A serine at the end of a β-strand gives this site its character: beside a largely hydrophobic stretch of sheet, it gathers a cluster of hydrogen bonds from the binder. It belongs to our target, a SnoaL-like polyketide cyclase from Thiodiazotropha, and the binder is a 69-residue minibinder that meets it with two helices. All structures and outcomes here are computed predictions, and none has been tested in the lab.

The target sequence is: MQTPSEIVREWFDRVWNNGEAEFIDVGLAECCELTGLTPQPIQSPSDFHQFHQMMNNLFEDIHVEIDHIMESGESCSGVVTVTGTHRQSGRAIQFQSSFFGRIEEGKICHAINLTDYLSVLVQIGALPADAVEKGLAGESAL

The starting binder is: GDDDRRRRRRALLRFLYYFQRRQFEEMFREFLRSLRENGDEDDEDEFEELFDEFAEVYFQQYIPAIENA

Structure prediction before any mutation:
């Protein structure tokens, strides 16, 4: 039987590093709750498929390297470095993210993620560094 | 005026900072609970060190903007 950390390592490797979208149906519980990736929680493999497809349409060579991972009971937590290349601009992105994950019956059923999409948008040149300030002031951030 | 714009910018940056901070603290609490519930208290110092290292790097990007706004 796989440990929670082995499940999470396989998840990052197969889903993101190797782009195996079919593994989403293996790795996620049919009723799940993943927060911090999209404005609304991801609550099913179908929701994750849409997110996964969107990310791969926007970025090539998405890679997740686990910097540190800890495990306790059926849970794990860790820090990862995410890299990729924005297809439209050719610009590279890199950021660290942290997560909590809970495994039930060999599948990820709950996760809490910290993802800084504002940093990503600035790195690819889609938004200036002061985009939040301009948006709040009623100016176009674009 | 300019003072109003600067005040709103600071308020928004503080909101974003604290919102992300709260999400991060929820992650911390969930795994800390797991360590305690499963008898893994010896790992708490390692987890706290990891968490503090990440937080310092991650949230560092917002501090200058908040202070300079």
């Amino acid at each position: 039987m796989q440990t929670p950390s082995e499940i999470v390592r396989e998840w990052f490797d197969r889903v993101w590093n190797n782009g195996e979208a079919e593994f989403i149906d293996v790795g996620l519980a049919e009723c799940c709750e993943l927060t911090g990736l999209t404005p609304q929680p991801i609550q099913s493999p179908s929701d994750f498929h849409q997110f996964h497809q969107m990310m791969n349409n926007l970025f090539e060579d998405i890679h997740v390297e686990i910097d540190h991972i800890m495990e306790s009971g059926e849970s794990c937590s860790g820090v990862v470095t995410v890299t990729g290349t924005h297809r439209q601009s050719g610009r590279a992105i890199q950021f660290q993210s942290s997560f909590f994950g809970r495994i039930e019956e060999g599948k990820i059923c709950h996760a809490i993620n910290l993802t800084d999409y504002l940093s990503v948008l600035v790195q690819i040149g889609a938004l200036p560094a002061d985009a939040v300030e301009k948006g709040l002031a009623g100016e176009s951030a674009l | 005026g300019d003072d109003d714009r600067r005040r709103r910018r600071r308020a928004l940056l503080r909101f974003l900072y604290y919102f992300q901070r709260r999400q991060f603290e929820e992650m911390f609490r969930e795994f800390l609970r797991s360590l305690r519930e499963n008898g893994d208290e010896d790992d708490e110092d390692e987890f706290e060190e990891l968490f503090d290292e990440f937080a310092e790097v991650y949230f560092q990007q917002y501090i200058p903007a908040i202070e300079n706004a």

That serine is target S72, hydrogen-bonded by binder residues from the end of helix 1 into the following loop: S34, L35, N38 and D40. The binder's M27 and F31 in helix 1, and F47, L50 and F54 in helix 2, lie across the target's strands. Each mutant is built on and compared with the current lead, which begins as this design.

The first mutant combines L16I and D43G, and is predicted to weaken binding sharply. Binder L16 has no stable partner and D43 only grazes target M70, so the contacts do little to explain why the mutant cannot be placed reliably. Glycine may destabilize helix 2, but neither swap is tested alone.

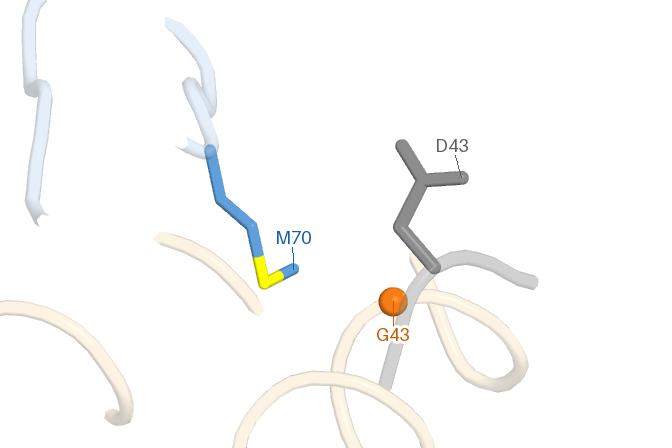
D43G near target M70, with the old side chain in gray, the new one in orange and target residues in blue. These views use one predicted model apiece and draw its polar contacts as dashes; only those that persist from model to model count as bonds in the text.

With R8K, L13E and N38H, computed binding goes far down. Of these binder positions, only N38 steadily engages the target, hydrogen-bonding to its S72 and resting against its G73. The mutant has no dependable placement. Histidine may fit poorly there, though the other swaps could contribute.

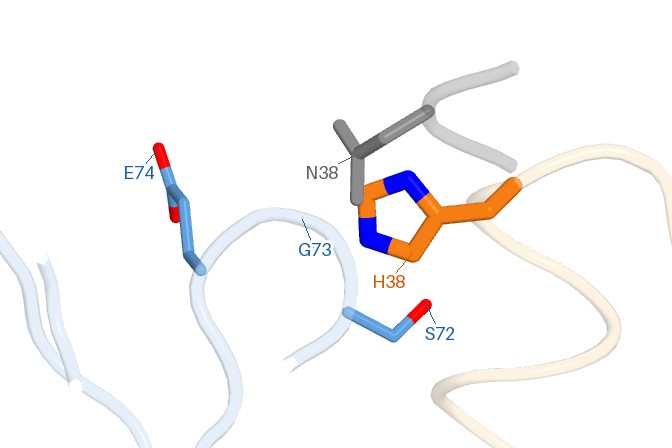
N38H beside target S72, G73 and E74.

Y58H, on its own, makes a much poorer predicted binder. The tyrosine in helix 2 lies against target L114 and D116, and with histidine no clear binding mode emerges. The starting design may need the larger ring to cover that patch.

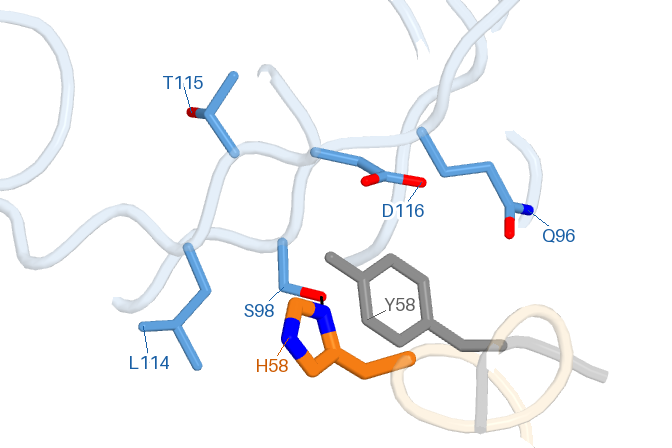
Y58H with target Q96, S98, L114, T115 and D116.

The single swap N38R is computed to be strongly unfavorable. It replaces the short amide that bonds to target S72 with a long, charged side chain, and the binder's position becomes uncertain. Arginine probably overshoots a partner that asparagine reaches comfortably.

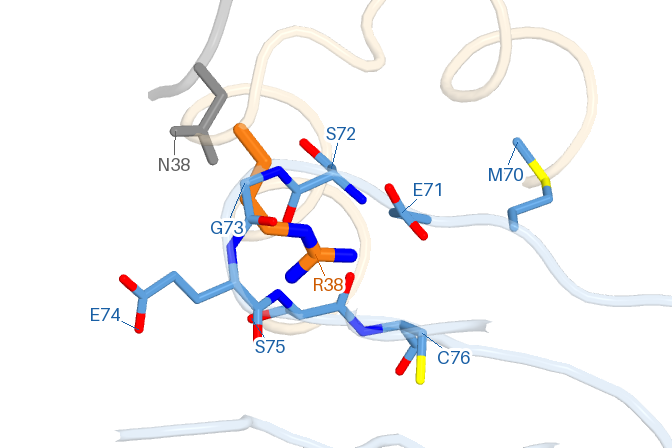
N38R laid onto the earlier design's pose, near target residues M70 through C76.

Next come R9I, L12F and F19W, all in helix 1, and the predicted effect is positive. None of the old side chains has a lasting contact with the target. Now W19 spreads its broad ring over target G36, L37, T38, P39 and Y117, F12 meets target L121, and I9 just brushes target L127.

The binder also shifts: its Q20 gains a hydrogen bond to the backbone of target T115, while its S34 loses one to target S75. The likely benefit is a wider nonpolar interface, though no single swap can take the credit. This mutant becomes the current lead.

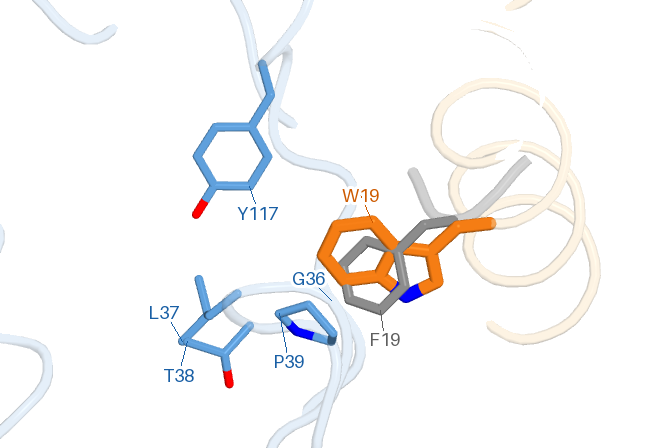
F19W with target G36, L37, T38, P39 and Y117, the old binder laid onto the new pose.

M27I is predicted to strengthen binding. Isoleucine keeps methionine's contacts with target S98, F99, F100 and I112, and adds N113. The binder moves again, bringing its R6 and R10 against target S140 and G138, while its L16, W19 and D43 let go of target Y117, L37 and M70, respectively. A shorter, less flexible hydrophobe may seat the helix more snugly on the sheet. The swap joins the current lead.

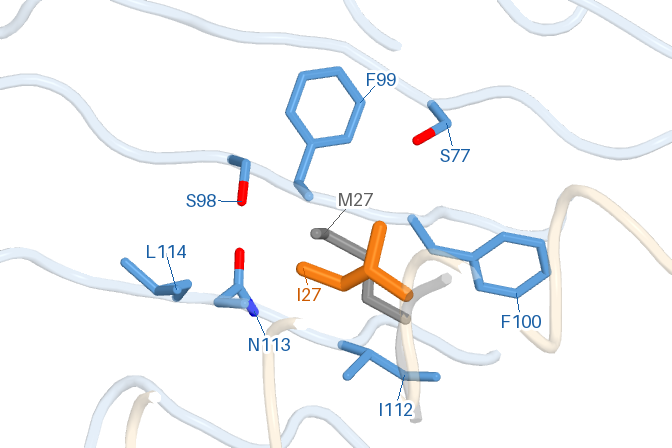
M27I among target S98, F99, F100, I112, N113 and L114.

Pairing S34L with F54T sends computed binding down steeply. Binder S34 hydrogen-bonds to target S72 and S75, while F54 covers target V79, Q96, S97, S98 and L114. The mutant gives up both a hydroxyl and a broad ring, and either loss could explain why it finds no convincing fit.

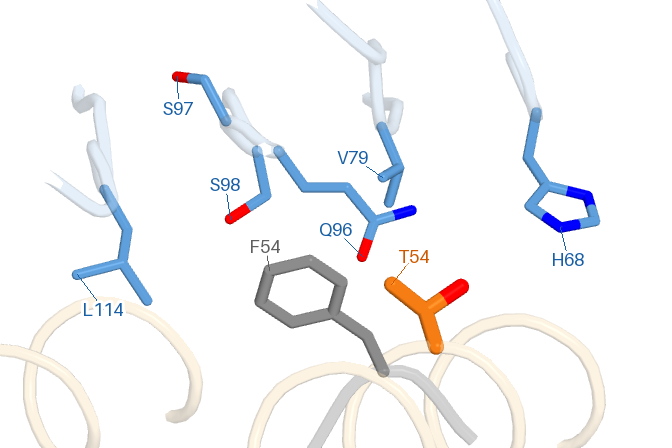
F54T facing target V79, Q96, S97, S98 and L114.

E46T and L50T together have a strongly negative predicted effect. T46 still touches target M70 but lacks glutamate's hydrogen bond to target H68. T50 keeps target H68 and loses V79. Threonine seems too short for these gaps, and it is also a weaker helix former. New contacts elsewhere, including binder Y62 with target L118, do not make up the difference.

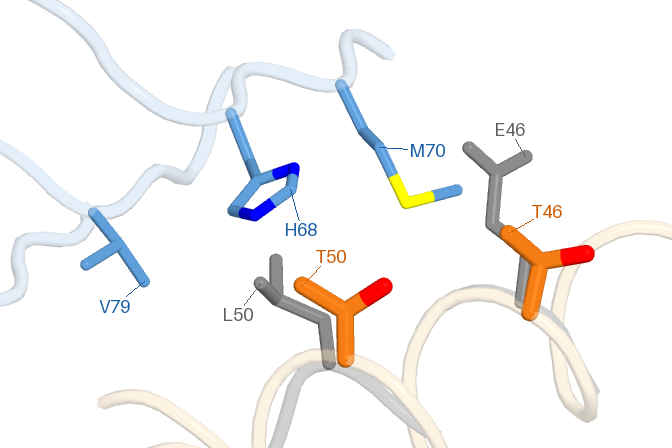
L50T and E46T opposite target H68, M70 and V79.

F47S is predicted to weaken binding greatly. In the current lead, F47 leans only on target M70, yet the serine version cannot be positioned with confidence. That modest contact hardly explains so large a drop, so the ring may also help hold the binder's helices together.

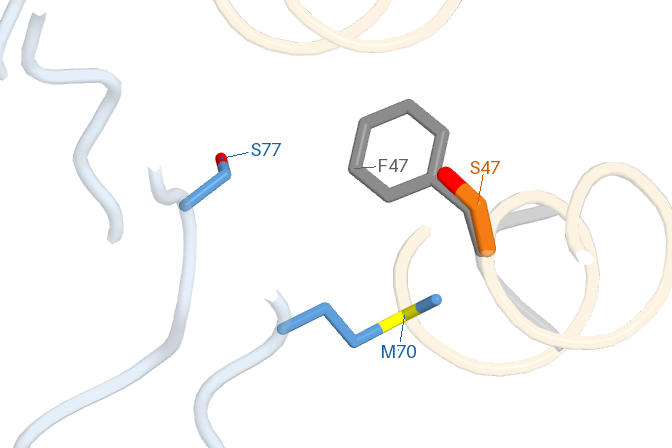
F47S near target M70 and S77.

The mutant carrying E26P and F59L is a far poorer predicted binder. E26 sits against target I112, F59 skims target L114, and no reliable complex emerges once they are swapped. Proline is the natural suspect, since it interrupts backbone hydrogen bonding within a helix, but its effect is not isolated.

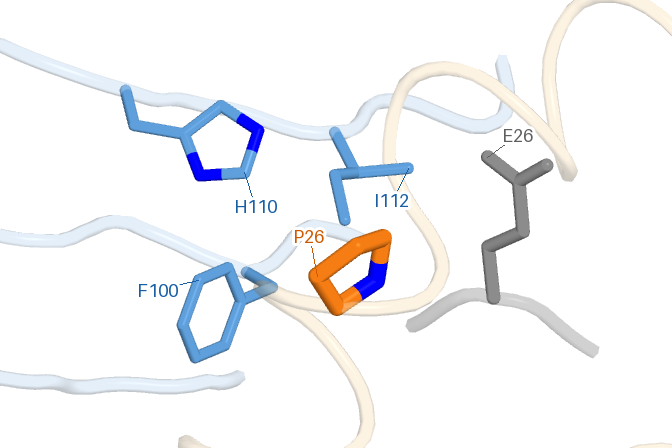
E26P laid onto the earlier design's pose, with target F100, H110 and I112.

For D40E, the computed effect is strongly unfavorable. The aspartate in the binder's loop hydrogen-bonds to target S72. Glutamate keeps the charge and adds just one methylene group, yet leaves the binding mode unresolved. This suggests that the loop depends on precise reach and shape, which a matching charge cannot supply.

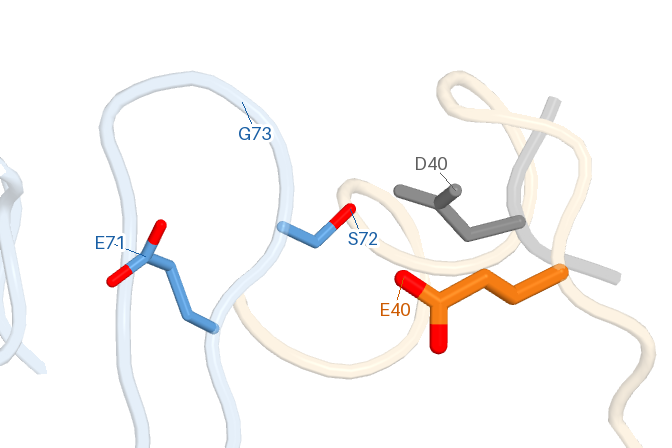
D40E laid onto the earlier design's pose, beside target E71, S72 and G73.

Computed binding falls a long way with I9W and L35A. Binder I9 now rests on target L142, and L35 on target S72. The mutant has no trustworthy placement, so we cannot tell whether tryptophan crowds the first spot, alanine leaves a gap at the second, or both.

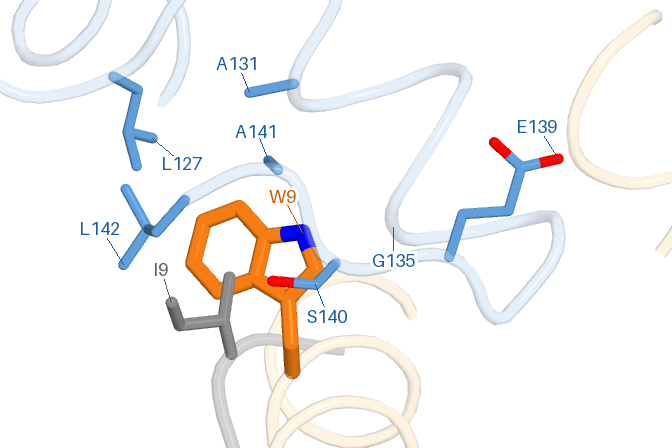
I9W with target L127, A131, G135 and E139 through L142.

W19F with Q23A is predicted to weaken binding substantially. The smaller ring keeps target G36 and P39 but no longer reaches T38 or Y117. Alanine loses glutamine's hydrogen bonds to target T35 and the backbone of target N113, leaving only faint contacts. Binder F12 also parts from target L121. Binder Q20 gains hydrogen bonds to the target backbone, but these apparently cannot offset the losses.

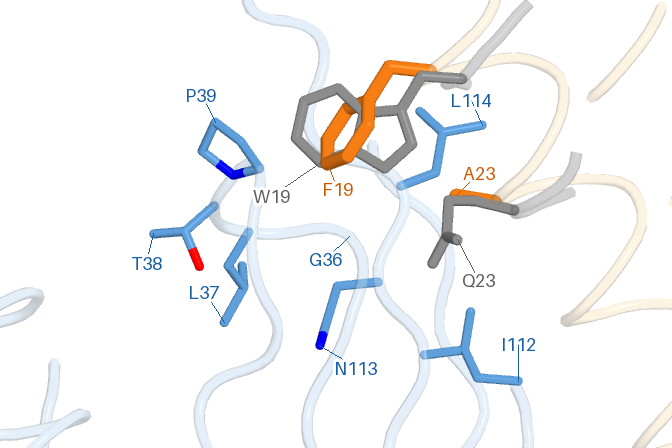
Q23A and W19F with target G36 through P39 and I112 through L114.

The combination of S34Q, L35Q and F54N is computed to be highly unfavorable. It places long amides where binder S34 and L35 meet target S72, and a small polar group where F54 covers the strands around target V79 and L114. No clear complex results. Both mutants that replace F54 fare badly, but both also change S34, so the blame cannot be divided.

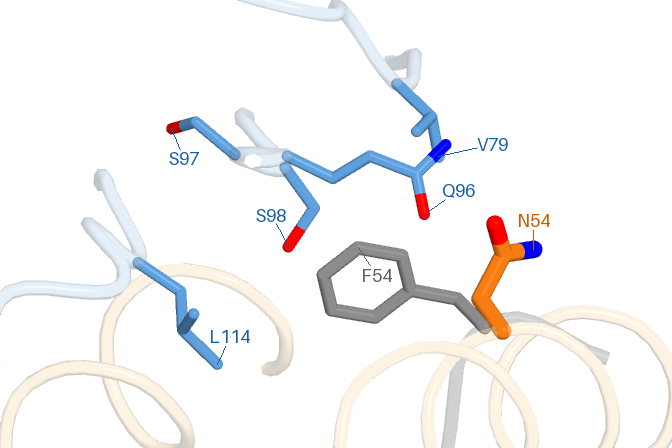
F54N laid onto the earlier design's pose, over target V79, Q96, S97, S98 and L114.

D43Y plus E46N gives a much poorer predicted binder. For all its bulk, tyrosine only grazes target M70, as aspartate does. N46 loses the hydrogen bond to target H68 and most of its hold on M70, and binder F12 slips off target L121. Once more a shorter residue at position 46 accompanies a drop, hinting that glutamate's reach matters.

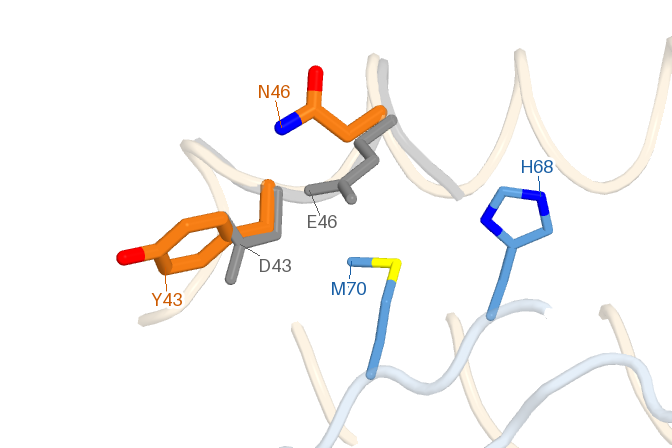
E46N and D43Y beside target H68 and M70.

With F31K, the predicted effect is large and negative. The phenylalanine nestles among target M70, E71, S72, S75, C76, S77 and F100, whereas the lysine mutant has no well-defined position. A flexible chain probably cannot fill the ring's space, and burying its charge would be costly.

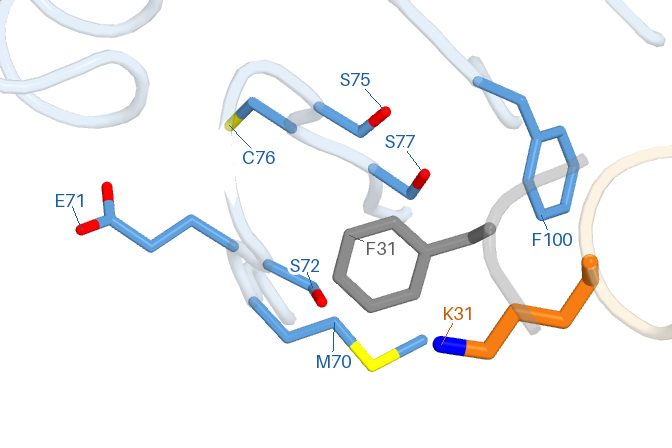
F31K among target M70, E71, S72, S75, C76, S77 and F100.

F15W arrives together with Y58H, and computed binding goes up. F15 has no regular partner, but W15 reaches target P39, on the loop already held by binder W19. H58 trades tyrosine's contacts with target L114 and D116, including a hydrogen bond to the latter, for contact and a hydrogen bond with target Q96. Binder L16 regains target Y117, and binder Q20 bonds to the backbone of target Y117 and L118.

Y58H alone is strongly unfavorable in the prediction for the starting design. Perhaps the broader grip of helix 1 now lets histidine settle, or perhaps W15 outweighs a cost that remains. Both swaps enter the current lead.

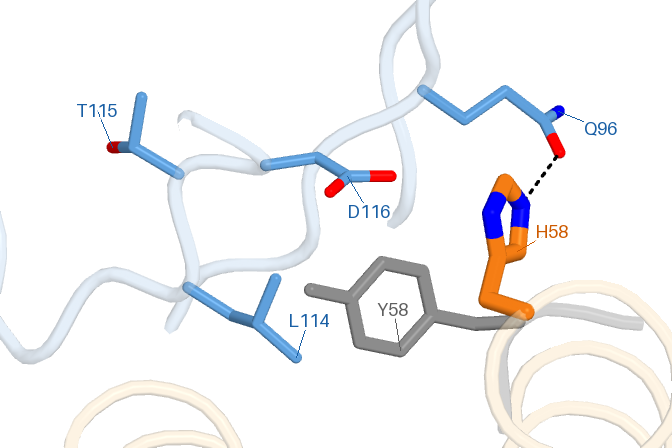
Y58H with target Q96, L114, T115 and D116.

N38R, D40E and Y62L are together predicted to weaken binding severely. Binder N38 and D40 both hydrogen-bond to target S72, and Y62 lies on target V132 and L136. The mutant cannot be placed reliably. Since N38R and D40E are each damaging alone in earlier predictions, this says little about Y62L.

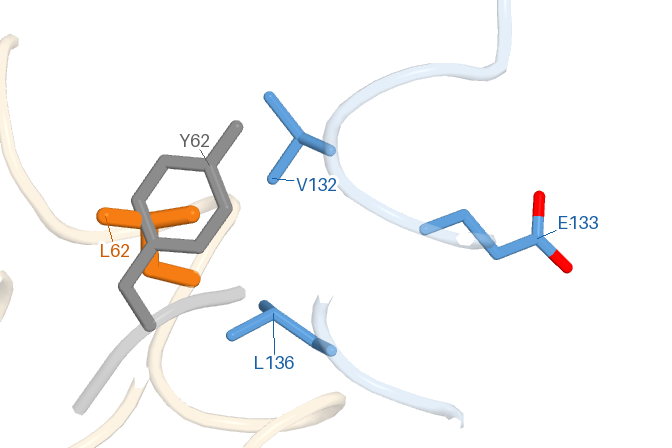
Y62L near target V132, E133 and L136.

E26R leaves computed binding about the same. Arginine keeps the contact with target I112 and adds a hydrogen bond to target T35, while binder Q23 loses its packing against T35 and binder I27 loses target L114. The gains and losses may cancel, and the sign of the charge seems to matter little here. The current lead keeps E26.

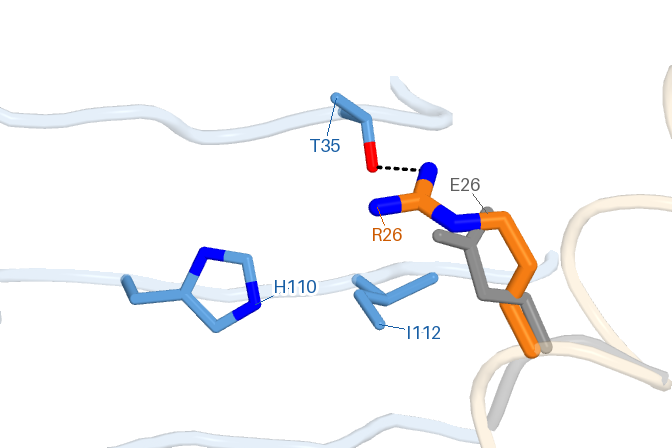
E26R with target T35, H110 and I112.

The best design overall carries R9I, L12F, F15W, F19W, M27I and Y58H. It is a far better predicted binder than the start, with a confidently modelled interface.

Its sequence is: GDDDRRRRIRAFLRWLYYWQRRQFEEIFREFLRSLRENGDEDDEDEFEELFDEFAEVHFQQYIPAIENA

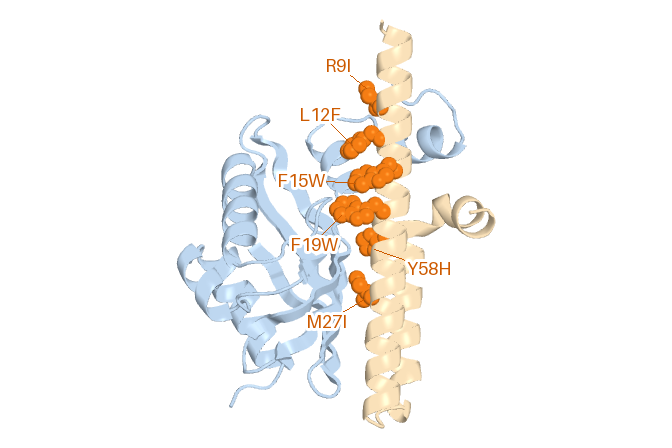
The whole final complex, with the target in pale blue, the binder in pale orange and side chains that differ from the start as orange spheres.

Against this target, the predictions favor hydrophobic cover over the strands: isoleucine at binder position 27 and phenylalanine at 31 and 47, with less direct support for L50 and F54. They also favor extending helix 1's grip, with tryptophans at 15 and 19 against the target loop around P39, and nonpolar residues at 9 and 12 near target L142 and L121, though those gains come from combined swaps.

Around that core, the predictions favor polar side chains of the proper length. Keep the binder's short N38 and D40 for target S72, and probably its S34 for target S75, Q23 for target T35 and N113, and E46 for target H68. Binder position 26 accepts glutamate or arginine, while histidine at 58 depends on its context. Avoid lengthening the partners of target S72, replacing the core rings with small or charged residues and, more tentatively, putting proline or glycine in the helices.